Designing a minibinder against a Mycobacteriales DUF6283 family protein

This site poses a mixed chemical problem. It is a largely helical surface where valine, leucine, alanine and phenylalanine side chains lie close to charged ones, so a binder has to cover nonpolar surface without leaving buried charges unpaired. The target is a DUF6283 family protein from Mycobacteriales, possibly just one domain of it, and the binder is a helical minibinder of 74 residues. All structures and outcomes here are computed, and none is an experimental measurement.

Target sequence: MTIRKPAQRPCQSCPYRRDVSSGIWAAEEYAKLRAYDRETAAQPVGLFQCHQADAASPGRRICAGWAGCHGYELLALRLAVVDGRIDAETFQAAANYRSPVPLFHSGADAADHGQAGIDNPSPSA

Starting binder: MKFKNEEELIKEVIKIFEESIEEIEKKEKSPAEVVKKTYKRLQKVAKDNPKLVKRLINMFLDLVIEVIMRRASQ

Backbone model:
Amino acid sequence: MTIRKPAQRPCQSCPYRRDVSSGIWAAEEYAKLRAYDRETAAQPVGLFQCHQADAASPGRRICAGWAGCHGYELLALRLAVVDGRIDAETFQAAANYRSPVPLFHSGADAADHGQAGIDNPSPSA
Amino acid sequence: MKFKNEEELIKEVIKIFEESIEEIEKKEKSPAEVVKKTYKRLQKVAKDNPKLVKRLINMFLDLVIEVIMRRASQ
Repeated sequence: MTIRKPAQRPCQSCPYRRDVSSGIWAAEEYAKLRAYDRETAAQPVGLFQCHQADAASPGRRICAGWAGCHGYELLALRLAVVDGRIDAETFQAAANYRSPVPLFHSGADAADHGQAGIDNPSPSA
Repeated sequence: MKFKNEEELIKEVIKIFEESIEEIEKKEKSPAEVVKKTYKRLQKVAKDNPKLVKRLINMFLDLVIEVIMRRASQ
């Protein structure tokens, strides 16, 4: 199974999008985003893959919002290319990814936004 | 191994980096294998300072990635 470069746009539910609804994910999933704000050497080692990939899609994609927010300094990207899990072209696409929509500047900002909706959920309409 | 001052530590780290990159360039071992080996060497040199070891391995990853990118552009 090939790990694919980020999609052109972050998906609509991407927690890194500044325009995403709050409270879509469980609190502990939002909390995981904060770990990617650490210095590179202290970050999680696993690639963050697109949450909305469906079962019919071939292969998995690197999450565009994650790549766009954190960029080249992601330890997981650096280890993936060193281990041969992604090729140089895929690494460059992720490391240089620029989102066509505004993103939060950090995992903490994305997590704070997402978690705020859990504590103060928007009315169902 | 114990080093009396920071200068001796830096010299040993540079030697480790140079030898390790050469192994990758000669294609004797995969980049992944060399990184694991280099991490262990850096642990021995700077085991009293685990934050330093983590910074050193991340610096080494920059060098390895540069080799990988250079090869891909050939």

In the starting model, the binder's helix 3 lies across the target's Arg78, Val81, Val82, Ala88 and Phe91, while helix 2 meets Val82 and Asp83. Each design is made from, and compared with, the current lead, which is initially this starting binder. All edits are in the binder.

1. A32K, in helix 2, is predicted to strengthen binding. Lys32 rests against the target's Asp83, as the alanine did, and the binder's Arg55 gains a salt bridge to the target's Glu39. A positive side chain plausibly suits the acidic neighbor, although no salt bridge to Asp83 is modelled. This design becomes the current lead.

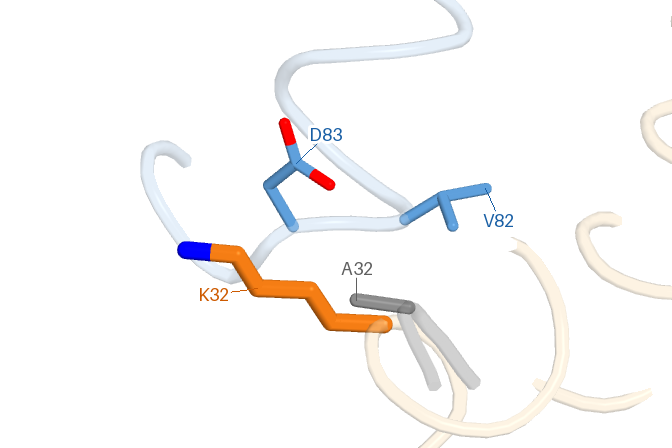
A32K beside the target's Val82 and Asp83, with the old side chain in gray, the new one in orange and target residues in blue. Each close-up shows one of several predicted models, with close polar atoms joined by dashes; the discussion ignores those that don't recur across predictions.

2. E22K, in helix 1, comes out behind in the prediction. Neither glutamate nor lysine makes lasting contact with the target from here, so the contacts do not explain the cost of reversing this charge. Glu22 stays.

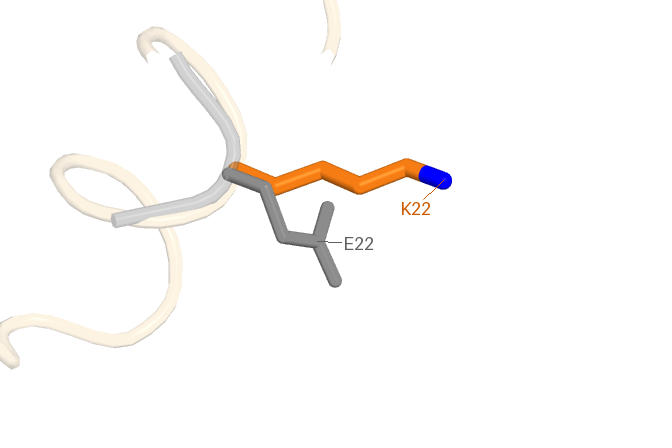
E22K, with no target residue near enough to be drawn.

3. I68Y, in helix 3, is predicted to weaken binding sharply. Ile68 sits against the target's Val81 and Val82, a good match of aliphatic side chains. With tyrosine, the binder can no longer be placed reliably on the target. The long, rigid ring probably does not fit there, and the lead keeps isoleucine.

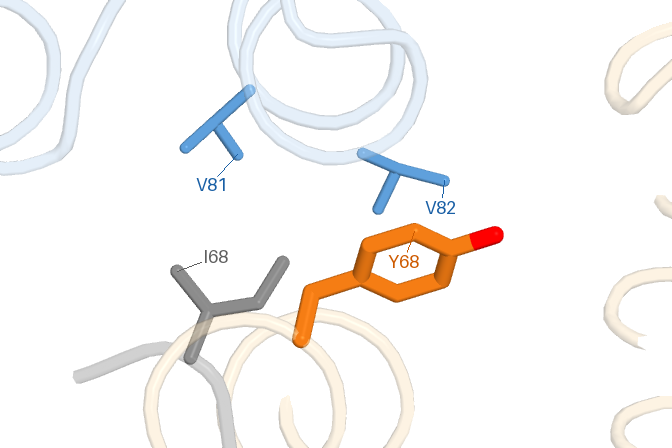
I68Y with the target's Val81 and Val82.

4. I65V and A72V, both in helix 3, together score far below the current lead. The shorter Val65 still reaches the target's Arg78 and Phe91 but loses Val81. Val72 makes fuller contact with the target's Ala88 than alanine did, and the bridge from binder Arg55 to target Glu39 disappears. Thinner coverage of the hydrophobic patch is a plausible cause, but the two edits cannot be separated. Neither is kept.

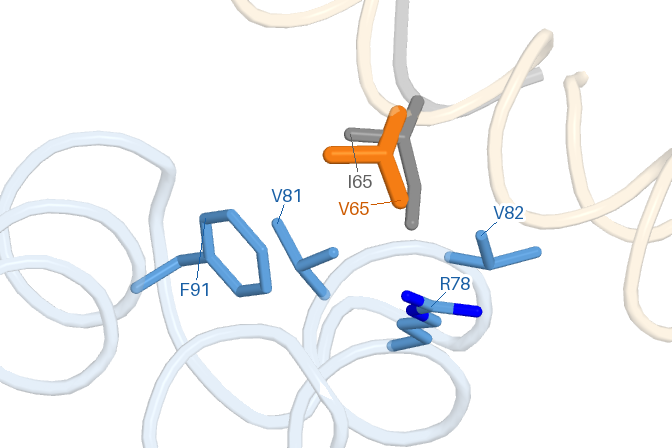
I65V with the target's Arg78, Val81, Val82 and Phe91.

5. For P31H, in helix 2, the predicted effect is negative. Pro31 only grazes the target's Val82, whereas histidine leans firmly on it, so added contact does not guarantee a gain. A polar ring may be a poor partner for valine, or proline may help shape this end of the helix. Proline remains.

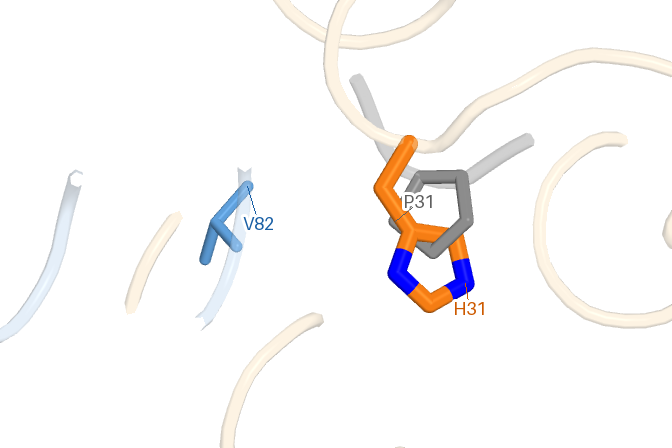
P31H next to the target's Val82.

6. L61P, in helix 3, is predicted to be strongly deleterious. Leu61 nestles against the target's Leu79 and Val82, and the proline variant has no dependable binding position. Proline removes much of that nonpolar side chain and lacks the backbone NH a helix needs, so both packing and the helix probably suffer. The edit is dropped.

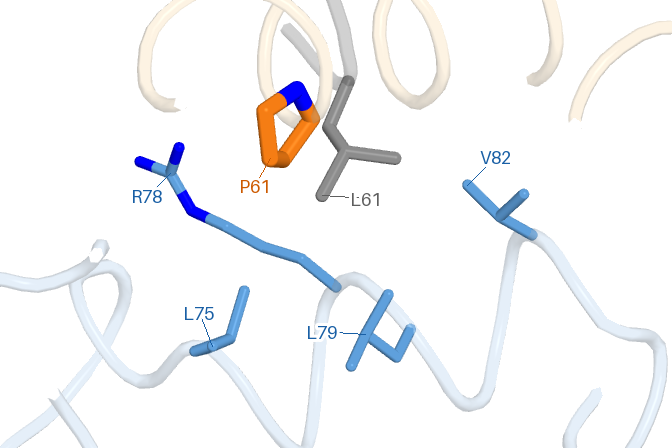
L61P laid onto the earlier design's pose, with the target's Leu75, Arg78, Leu79 and Val82.

7. K32V in helix 2 and K51R in helix 3 come out far behind in the prediction. Val32 still touches the target's Asp83, but offers it no positive charge, and position 51 stays clear of the target with either side chain. Elsewhere, the binder's Val35 and Leu61 both lose the target's Val82, and Arg55 loses Glu39. This suggests a shift of the whole interface, which cannot be assigned to either edit alone. Both lysines stay.

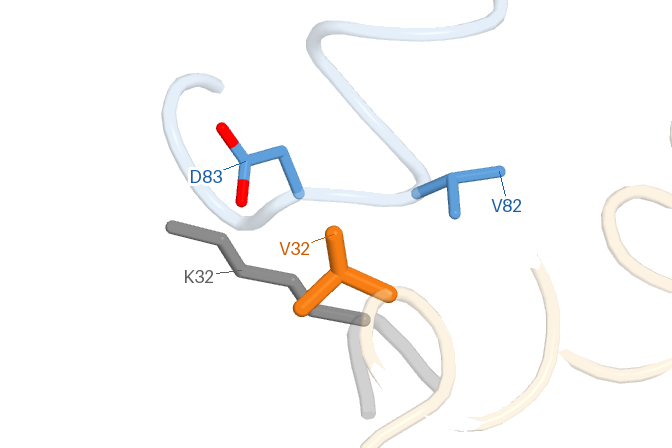
K32V with the target's Val82 and Asp83.

8. K54M, in helix 3, scores above the current lead. Lys54 just brushes the target's Ala41, while methionine lightly touches both Ala41 and Leu75. The binder's Leu61 also gains contact with the target's Arg78. A flexible, uncharged chain probably suits these nonpolar neighbors better than a charged one. The new lead carries A32K and K54M.

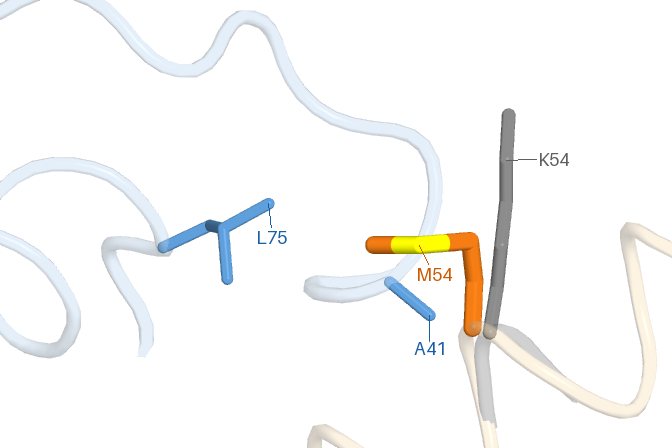
K54M with the target's Ala41 and Leu75.

9. M54F with D62Y, both in helix 3, is predicted to weaken binding greatly. Phe54 keeps a faint contact with the target's Ala41 but not Leu75. Asp62 had a salt bridge to the target's Arg78 and a hydrogen bond to its Tyr72; Tyr62 instead lies against Arg78 and hydrogen-bonds to it and to the target's Glu73. The binder's Met69 gains contact with the target's Gln92, but Arg78 loses its backbone hydrogen bond with binder Asn58 and its contact with binder Leu61. The new contacts apparently do not make up for the old, and the pair is discarded.

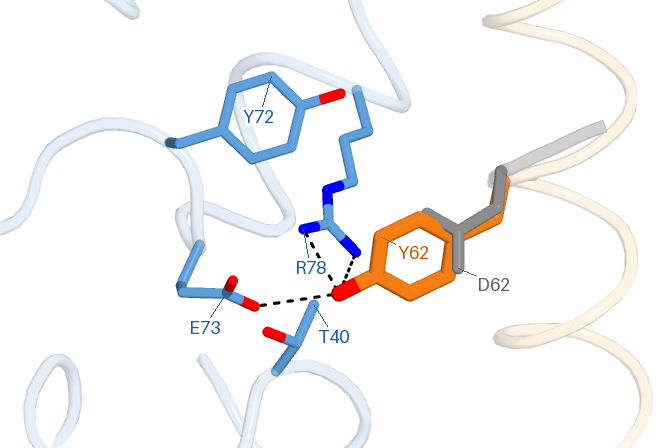
D62Y among the target's Thr40, Tyr72, Glu73 and Arg78.

10. E8A, in helix 1, is predicted to be neutral. Neither side chain engages the target. The contact between binder Leu61 and target Arg78 lapses without an evident penalty, which suggests that it matters little by itself. The lead is unchanged.

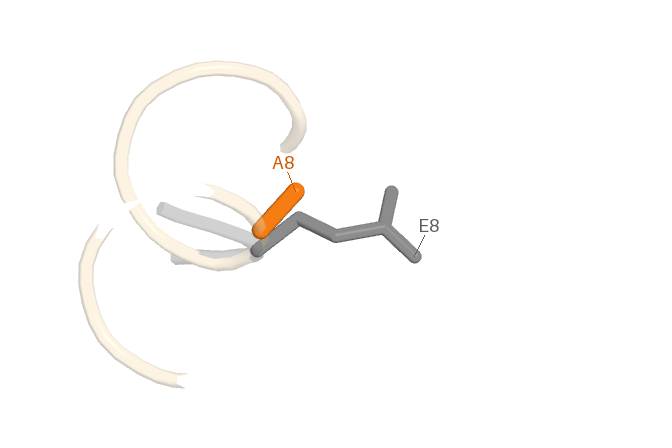
E8A, with no target residue within drawing range.

11. D62Y alone comes out behind in the prediction. Tyr62 now rests against the target's Tyr72, giving up the aspartate's hydrogen bond to that residue and its salt bridge to Arg78. That arginine also loses Leu61 and the backbone hydrogen bond with Asn58 on the binder. A neutral ring cannot balance a positive charge as a carboxylate does, which likely accounts for some of the loss here and in design 9. Asp62 is retained.

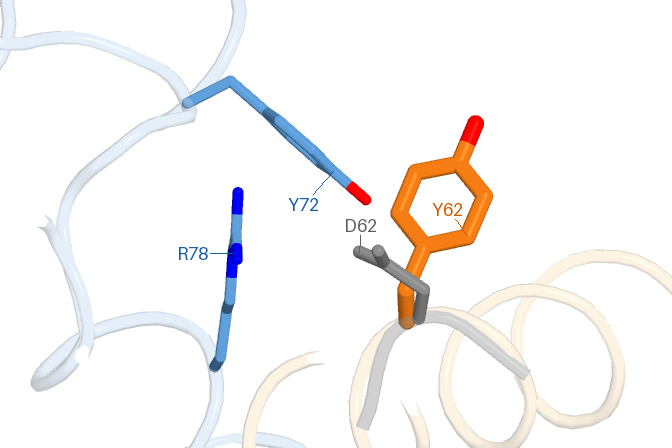
D62Y with the target's Tyr72 and Arg78.

12. E18D, in helix 1, scores level with the current lead. The edit keeps the negative charge and shortens a side chain that makes no regular contact with the target, so little change is unsurprising. The lead keeps Glu18.

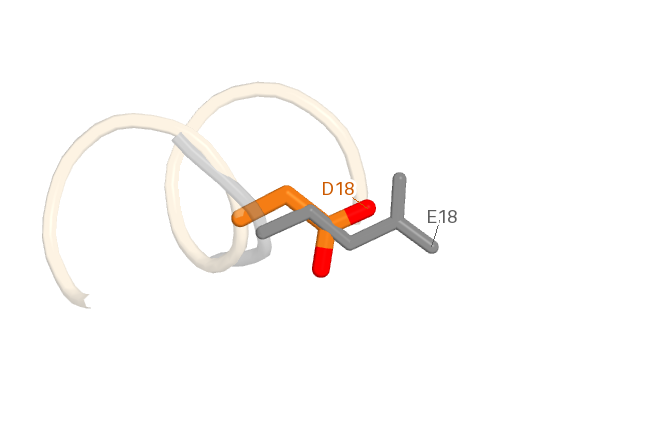
E18D, with no target residue close enough to show.

13. N58Q, in helix 3, is predicted to be deleterious. Asn58 sits against the target's Thr40 and hydrogen-bonds to Arg78, including through backbone. Glutamine, longer by a methylene, gives these up and meets the target's Ala41 instead. The binder's Arg55 also loses target Glu39, and its Leu61 loses Arg78. The longer polar chain may fit this space poorly, and it is not adopted.

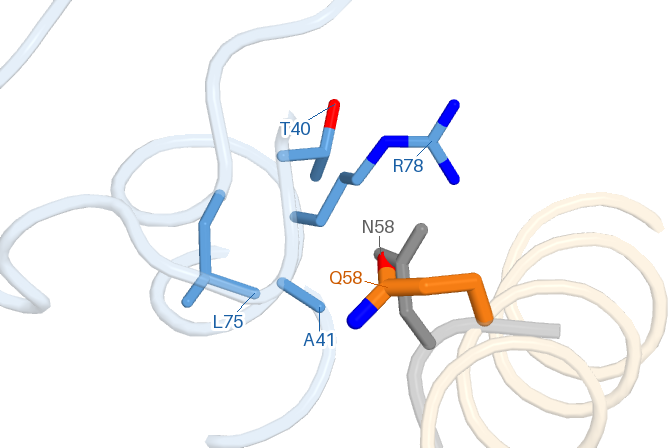
N58Q with the target's Thr40, Ala41, Leu75 and Arg78.

14. For K32F in helix 2 with A72Y in helix 3, the predicted effect is negative. Phe32 stays against the target's Asp83 without complementing its charge. The binder's new Tyr72 spreads over the target's Ala88 and Glu89, while binder Leu61 loses target Arg78. The result fits a preference for lysine at 32, but either ring could be responsible. Neither goes forward.

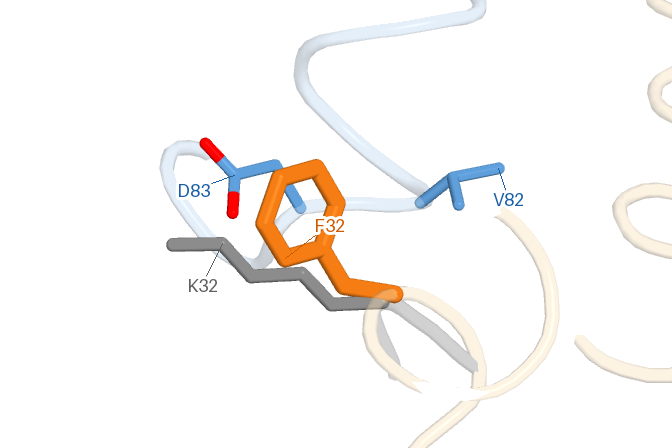
K32F with the target's Val82 and Asp83.

15. L61Y, in helix 3, scores far below the current lead. Leu61 is tucked against the target's Arg78, Leu79 and Val82, and with tyrosine the prediction finds no convincing arrangement of the complex. Unlike proline, tyrosine is compatible with a helix, so the position seems to need leucine's size and shape as well. Leucine stays.

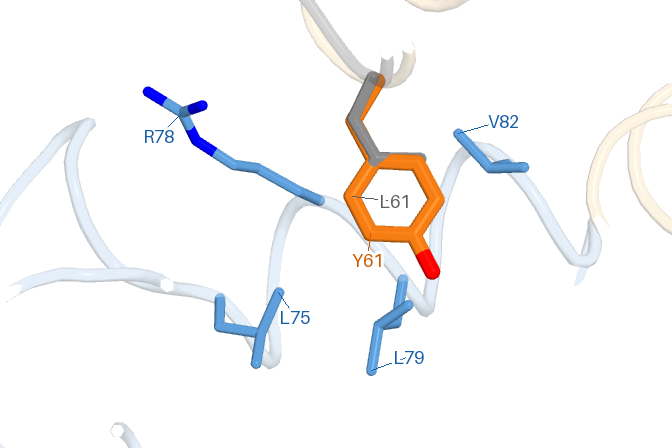
L61Y with the target's Leu75, Arg78, Leu79 and Val82.

16. M54F alone is predicted to weaken binding. Phenylalanine skims the target's Ala41 and misses Leu75. The target's Arg78 also loses its hydrogen bonds with binder Asn58 and its contact with binder Leu61. Being hydrophobic is apparently not enough here, and a rigid ring may disturb neighbors that methionine can accommodate. Each edit from design 9 is therefore unfavorable alone, though less so than the pair. Met54 remains.

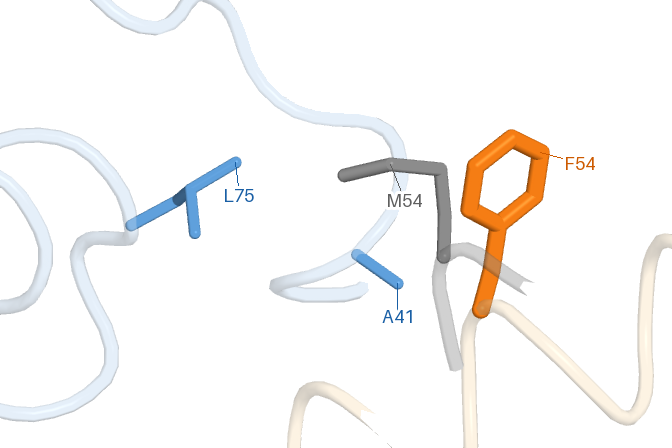
M54F with the target's Ala41 and Leu75.

17. K51L and N58V, both in helix 3, come out ahead in the prediction. Where Lys51 stood clear of the target, leucine lightly touches its Glu39, Ala41 and Ala42. Val58 gives up the hydrogen bonds to the target's Arg78 but sits against both Thr40 and Ala41. The binder's Met69 gains contact with target Gln92, and its Leu61 loses Arg78. Nonpolar coverage around Ala41 may outweigh the lost hydrogen bonds, though neither edit is tested alone. Both are kept.

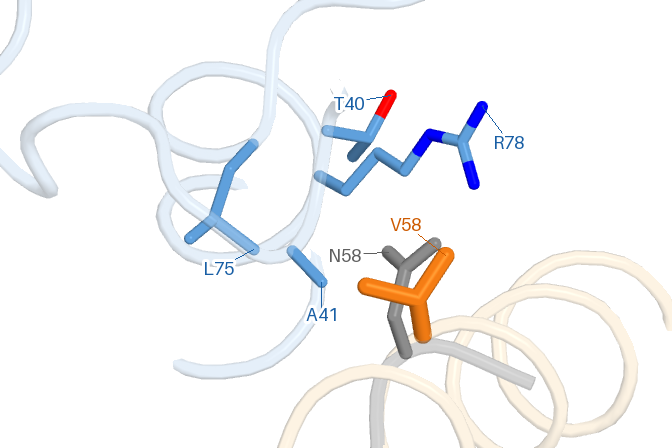
N58V with the target's Thr40, Ala41, Leu75 and Arg78.

The best design overall is number 17, which carries A32K, K51L, K54M and N58V. It is predicted to bind far better than the starting binder, and its interface is modelled with confidence.

Final binder: MKFKNEEELIKEVIKIFEESIEEIEKKEKSPKEVVKKTYKRLQKVAKDNPLLVMRLIVMFLDLVIEVIMRRASQ

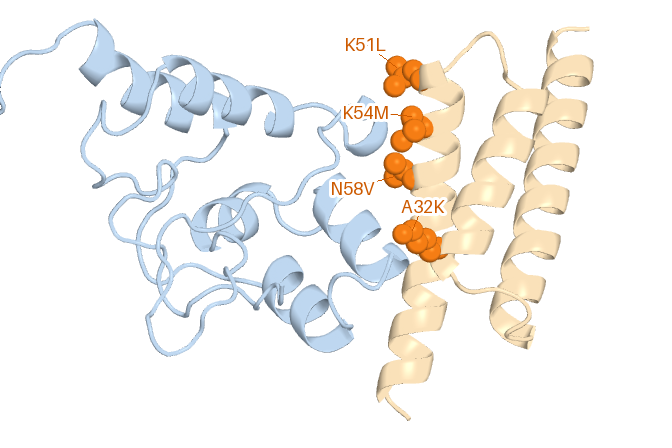
The whole final complex, with the target in pale blue, the binder in pale orange and side chains that differ from the start as orange spheres.

The predictions favor an aliphatic face on helix 3 over the target's hydrophobic patch. The binder's Leu61 covers Leu79 and Val82, Ile65 covers Arg78, Val81, Val82 and Phe91, and Ile68 covers Val81 and Val82. Binder Val35 and Val64 add to the packing around Val82, while Met69 reaches the target's Ala88, Phe91 and Gln92. Near the target's Thr40 and Ala41, nonpolar side chains of modest bulk do well: methionine at binder position 54, and valine at 58 together with leucine at 51.

Around the edges, the predictions favor complementary charges. Binder Asp62 pairs with target Arg78 and hydrogen-bonds to target Tyr72, binder Arg55 pairs with target Glu39, and binder Lys32 sits beside target Asp83. The hydrogen bonds from position 58 appear replaceable.

The clearest things to avoid, by these predictions, are tyrosine at binder positions 61 and 68 and proline at 61. Tyrosine at 62, phenylalanine at 54, glutamine at 58 and histidine at 31 carry smaller penalties. Shortening Ile65, enlarging Ala72 and replacing Lys32 look risky, but the evidence comes only from paired edits. Away from the interface, helix 1 tolerates E8A and E18D, while the predictions prefer glutamate to lysine at 22.